# Editing a minibinder against a DUF2147 domain-containing protein

The binder covered a patch of strands and an adjoining loop on a DUF2147 domain-containing protein from Flavobacteriales, where tryptophans and aliphatic side chains lay among arginines and lysines. All structures and outcomes here were predicted by computation, and none was measured.

Target sequence: MLRKTFIFIFYFSIFTLHAQVKADDILGNWTTVENSVSVKVYRLNNEYRAKVTWFDERLGSGKPMNLRHDTQNLDPELRKRKVIGMEILEGLKFNPATSSWENGTIYDGSSGRYWDSSVTLNKDGTLKVRGYWKVKWIGKSLIFRRVNPGTFKKL

Starting binder: DDDNYTPEELLKLAREAFEFLKEMGMLELAVEVYESFRDFIEKNYDPETVEYLLRRADEIYREIFGQ

On the target, the strands supplied R113, W115, R130, W133, G139 and K140, and the loop supplied K134, V135, W137 and I138. The 67-residue binder met them mainly with its first two helices. Every edit was to the binder, and residues numbered above 100 belong to the target. Each variant was built on and compared with the current lead, initially the starting design.

## 1. F40H

F40, in helix 2, rested against target W137. Under F40H, the predicted interaction with the target was essentially unaffected, and the edit was not kept. H40 still met W137, suggesting that a smaller, more polar ring could do the same job.

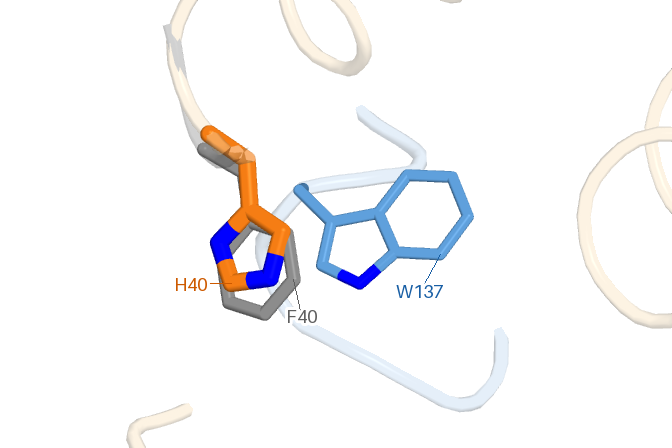
F40H beside target W137, with the old side chain in gray, the new one in orange and the target in blue. Only one of the repeated predictions is pictured each time, with dashes for its possible hydrogen bonds; the text goes by what most predictions agree on, which may be fewer bonds.

## 2. L13M/M26L/F40W

L13 in helix 1 and F40 both touched target W137, while M26, in a binder loop, lay against W115. With these edits, the modelled complex seemed more loosely bound, and the current lead stayed. The variant could not be placed reliably on the target. A longer chain and a larger ring may have crowded W137, but no edit was tested alone.

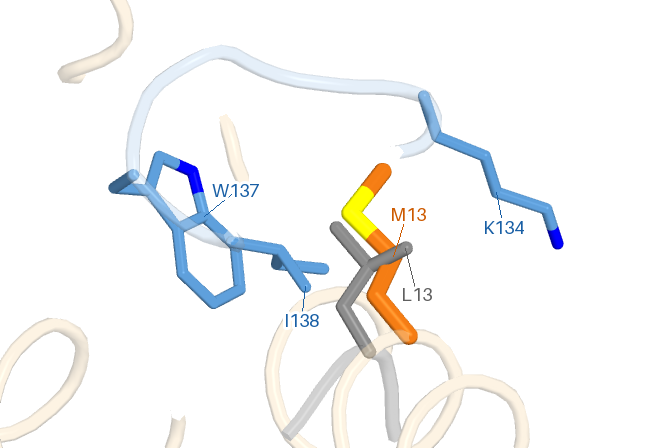
L13M with target K134, W137 and I138.

## 3. M26D/F40Y/Y61F

M26 touched target W115 and F40 touched W137, whereas Y61 in helix 3 had no lasting contact with the target. Where these edits were made, predicted affinity was roughly preserved, and none was carried forward. Y40 kept its ring against W137, and neither D26 nor F61 engaged the target steadily. The methionine's contact with W115 therefore looked dispensable, at least in this combination.

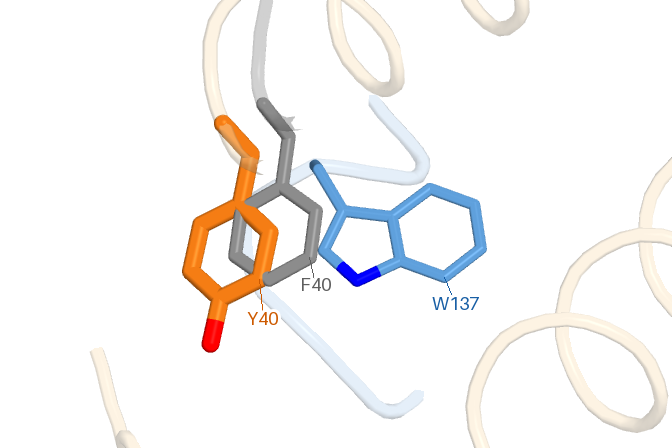
F40Y beside target W137.

## 4. A14V

A14, in helix 1, only grazed target W137. Under A14V, the computed interaction was about the same, so alanine stayed. V14 made fuller contact with W137, but that extra nonpolar contact brought no evident benefit.

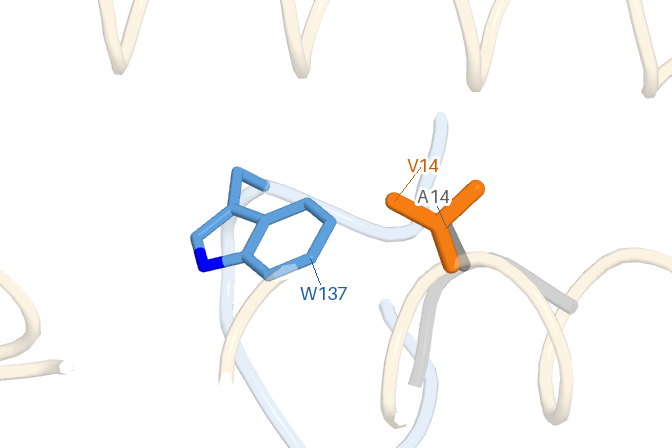
A14V beside target W137.

## 5. A17K/V33M

A17 in helix 1 sat against target W133 and I138, and V33 in helix 2 also met I138. With A17K/V33M, the modelled complex seemed far more loosely bound, and both edits were dropped. No dependable binding arrangement emerged. Longer side chains probably did not fit here, and lysine would also have brought a charge against a nonpolar surface.

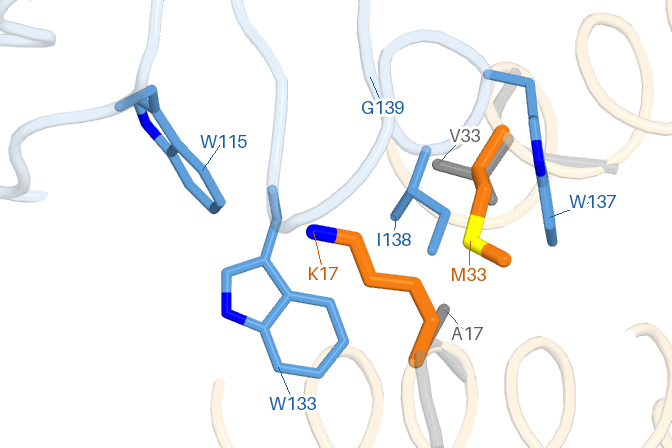
V33M and A17K laid onto the earlier design's pose, with target W115, W133, W137, I138 and G139.

## 6. E32R/S36I

In helix 2, E32 lay against target K140, while S36 hydrogen-bonded to R130 and touched W137. Where E32R/S36I was made, predicted affinity slipped, leaving the current lead in place. The binder's position became uncertain. Arginine may have been repelled by K140, and isoleucine had no hydroxyl to offer R130, so either edit could have contributed.

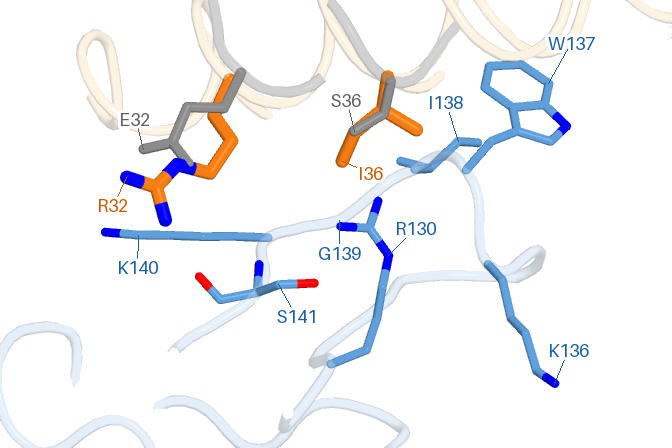
S36I and E32R laid onto the earlier design's pose, with target R130, W137, K140 and their neighbours.

## 7. A17Q

The methyl group of A17 was tucked against target W133 and I138. Under A17Q, interaction with the target was predicted to be strongly disfavoured, and the edit was discarded. There was no trustworthy placement from which to read contacts. This edit acted alone, and the likeliest explanation was that the space beside W133 could not take a longer, polar side chain.

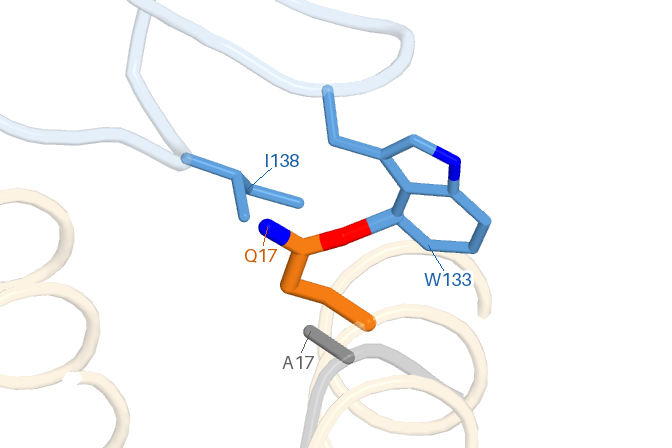
A17Q with target W133 and I138.

## 8. A17I/L29Y/E32W

A17 faced target W133 and I138, while L29 and E32 in helix 2 both touched K140. With these edits, the computed complex seemed more loosely bound, and none was kept. Its geometry was unresolved. Isoleucine was nonpolar, so bulk alone may have been a problem at position 17, although the large rings introduced near K140 could also have been responsible.

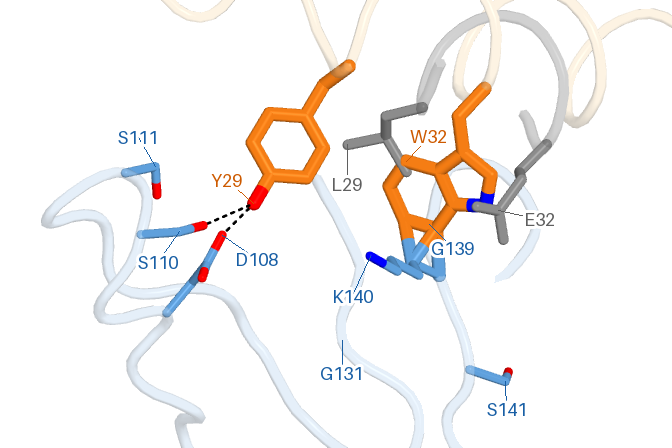
E32W and L29Y with target residues including D108, S111 and K140.

## 9. L10V/S36H/F40H

L10 in helix 1, S36 and F40 all bordered target W137, and S36 also bonded to R130. Where these edits were made, expected affinity fell, and the current lead was retained. The variant found no well-defined seat on the target. Since F40H alone had been neutral, suspicion fell on the shorter reach of V10 or the replacement of a small hydroxyl by a ring at position 36.

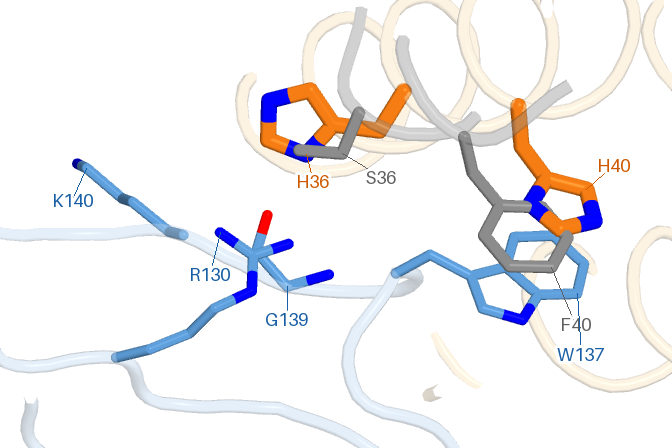
S36H and F40H with target R130, W137, G139 and K140.

## 10. E16Y/E32H/V33Y

E16 in helix 1 lay against target W133 and formed a salt bridge with K134; E32 touched K140, and V33 touched I138. Under this variant, the modelled interaction was heavily disfavoured, and the edits were set aside. New contacts could not be assigned. Removing acidic groups beside target lysines may have cost electrostatic attraction, and tyrosine may have been too large for the valine's place.

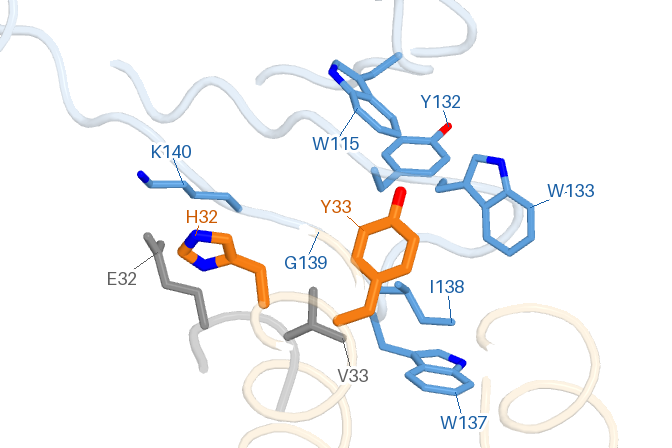
V33Y and E32H with target residues including W133, I138 and K140.

## 11. E16Q/M26Q/V33M

E16 paired with target K134 and touched W133, M26 met W115, and V33 met I138. With these edits, the predicted complex seemed much more loosely bound, so the current lead stood. No reliable pose was found. Position 26 had already tolerated aspartate, which pointed toward the lost charge at 16 or the longer chain at 33 without separating them.

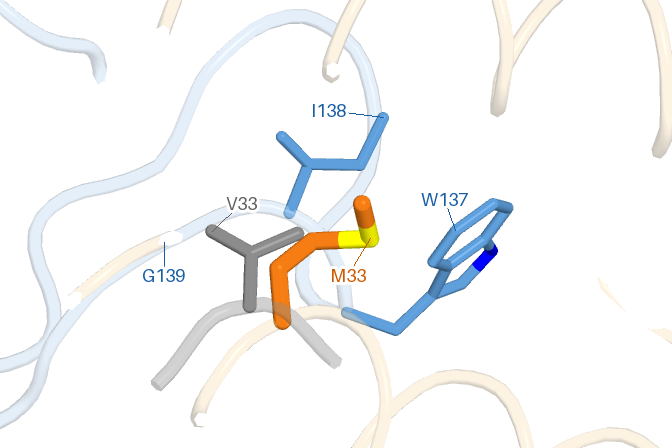
V33M with target W137, I138 and G139.

## 12. E16F/F40S

E16 engaged target W133 and K134, and the ring of F40 leaned on W137. Where E16F/F40S was made, computed affinity dropped sharply, and neither edit survived. The binding mode was left undetermined. Phenylalanine could not form the salt bridge, and serine offered W137 little surface compared with the rings tolerated earlier. Either loss might have mattered.

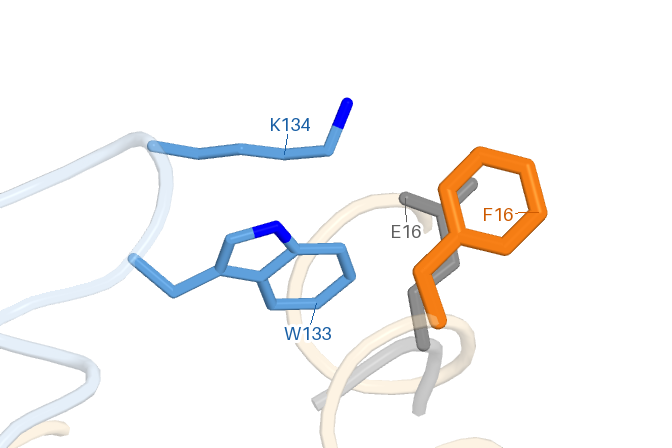
E16F with target W133 and K134.

## 13. D2E/L10M/F40H

D2, in the binder's N-terminal loop, had no persistent target contact, while L10 and F40 both touched target W137. Under D2E/L10M/F40H, interaction was predicted to be favoured, and this variant became the current lead. M10 and H40 both met W137, and E2 remained unengaged. Flexible methionine may have fitted the indole ring better, given that F40H alone had changed little. However, L10M was not isolated, and the unchanged contact partners did not explain the gain.

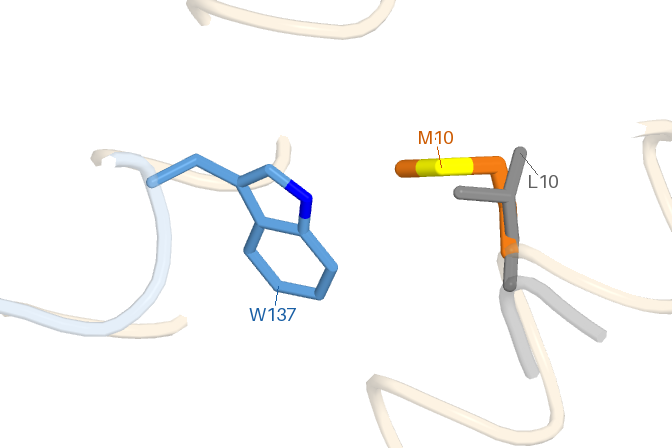
L10M beside target W137.

## 14. F20Y/M24G

In helix 1, F20 spanned target W115 and W133, and M24 lay along R113. With F20Y/M24G, the modelled complex seemed more loosely bound, and the pair was rejected. Y20 kept only W133, and G24 scarcely reached R113. Binder L21 picked up W115 and M26 picked up S111 and R113, but V33 lost I138. The new contacts apparently did not make up for the old ones, and glycine may also have destabilised the helix.

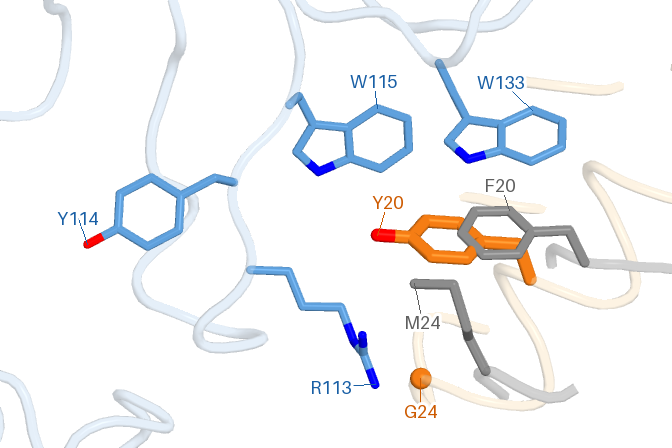
F20Y and M24G with target R113, Y114, W115 and W133.

## 15. S36Q

S36 hydrogen-bonded to target R130 and touched W137. Where S36Q was made, predicted affinity climbed, and the edit joined the current lead. Q36 bonded instead to the backbone of target G139. Elsewhere, binder D3 gained a hydrogen bond to W137, and L13 reached W133 and I138. Packing was lost between A17 and I138, L29 and W115, and E32 and K140, though the last pair was linked by a salt bridge. Glutamine's length probably let its amide reach a backbone group beyond the range of serine.

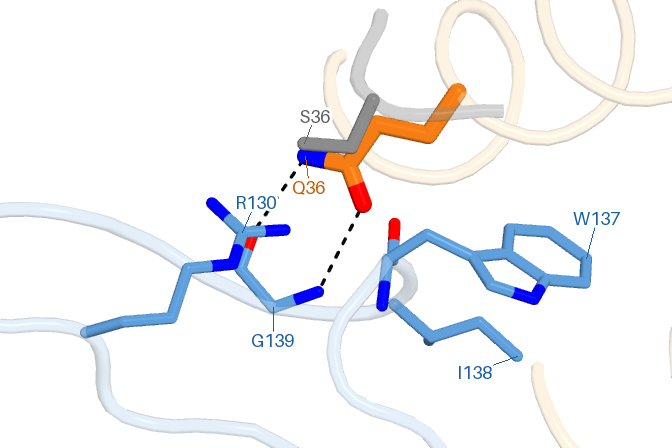
S36Q with target R130, W137, I138 and G139.

## 16. L29W/E32W/Q36D

L29 touched target K140, E32 formed a salt bridge with it, and Q36 bonded to the G139 backbone. Under this variant, the computed interaction was strongly disfavoured, and the current lead was unchanged. The binder could not be positioned with any certainty. Aspartate was shorter than glutamine and lacked its hydrogen-bond donor, which may have broken the backbone link, while the tryptophans may have crowded K140.

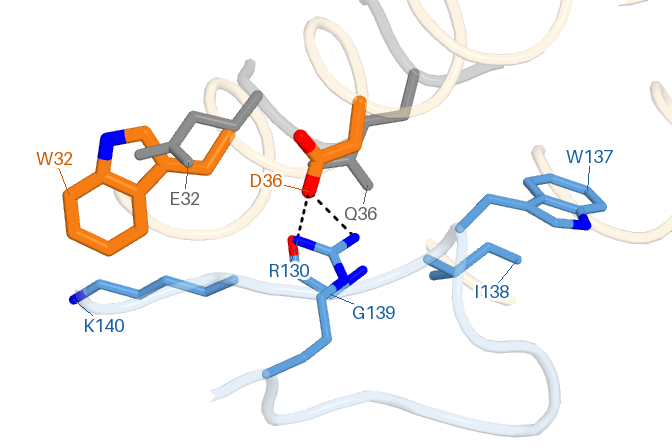
Q36D and E32W with target R130, W137, I138, G139 and K140.

## 17. F20I/M24Y/Q36H

F20 bridged target W115 and W133, M24 touched R113, and Q36 held the G139 backbone. With these edits, the predicted complex seemed far more loosely bound, and none was adopted. I20 reached only W133, while Y24 met R113 and W115. H36 kept the backbone bond and touched R130 and W137, but the contacts that D3 and L13 had gained with S36Q disappeared. As in variant 14, position 20 lost W115, a plausible cause that could not be separated from the other changes.

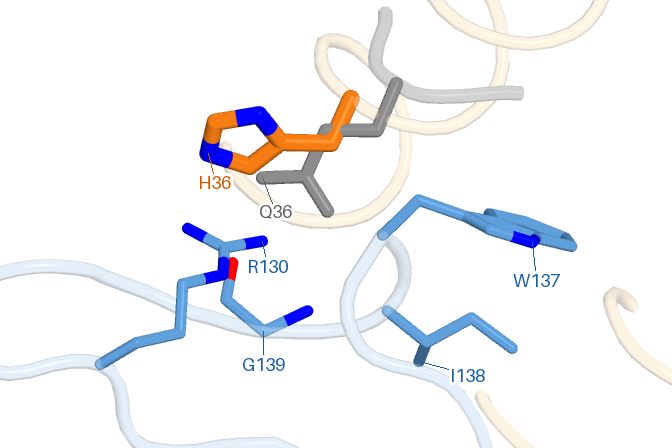
Q36H with target R130, W137, I138 and G139.

## 18. M24H/E32L

M24 lay along target R113, and E32 formed the salt bridge with K140. Where M24H/E32L was made, predicted affinity rose, and the variant became the current lead. H24 stayed against R113, L32 rested on K140, and Q36 added contact with I138. The D3 bond to W137 was lost, as was the packing of E16 against W133 and L29 against K140. Histidine may have suited arginine's flat guanidinium group, and leucine the hydrocarbon stem of lysine, but neither edit could be credited alone.

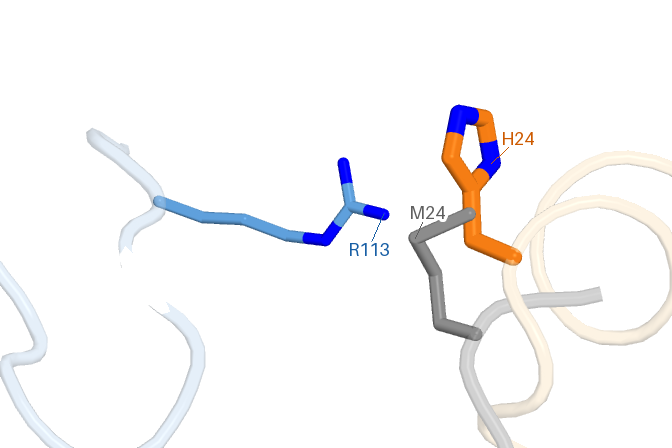
M24H beside target R113.

## The resulting design

The best design overall was variant 18, carrying D2E/L10M/M24H/E32L/S36Q/F40H. It was predicted to bind far better than the starting design, and its interface was modelled with confidence.

Final binder: DEDNYTPEEMLKLAREAFEFLKEHGMLELAVLVYEQFRDHIEKNYDPETVEYLLRRADEIYREIFGQ

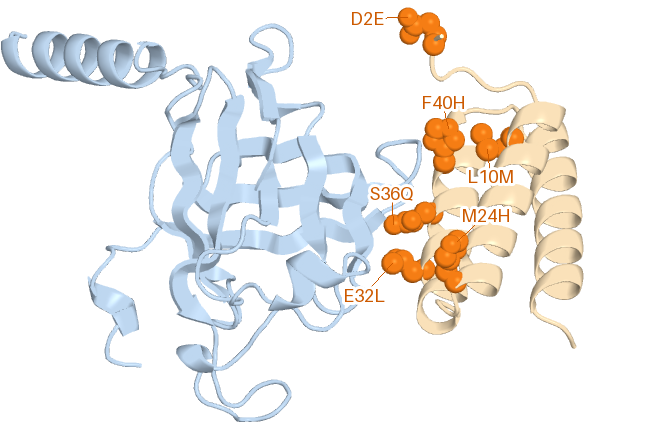
The whole final complex, with the target in pale blue, the binder in pale orange and side chains that differ from the start as orange spheres.

## What this target wants from a binder

The predictions favoured a largely nonpolar cover for the target's tryptophans and loop. Binder M10, L13, F37 and H40 surrounded W137, Y5 met V135, and L13, V33, Q36 and F37 met I138. Position 40 accepted phenylalanine, histidine or tyrosine. Beside W133, the preferred arrangement was a small alanine at 17 and a phenylalanine at 20 that also reached W115.

Among polar contacts, the predictions most clearly favoured glutamine at 36, bonded to the G139 backbone. They also appeared to favour an acidic residue at 16 opposite K134. The salt bridge to K140 was dispensable when leucine at 32 came together with histidine at 24, which faced R113.

The clearest thing to avoid was enlarging A17, where glutamine alone caused a large predicted loss. Variants that enlarged V33, removed the charge of E16, replaced F20 or put large aromatics at 29 and 32 also fared worse, although those edits always came with others and their individual costs remained uncertain.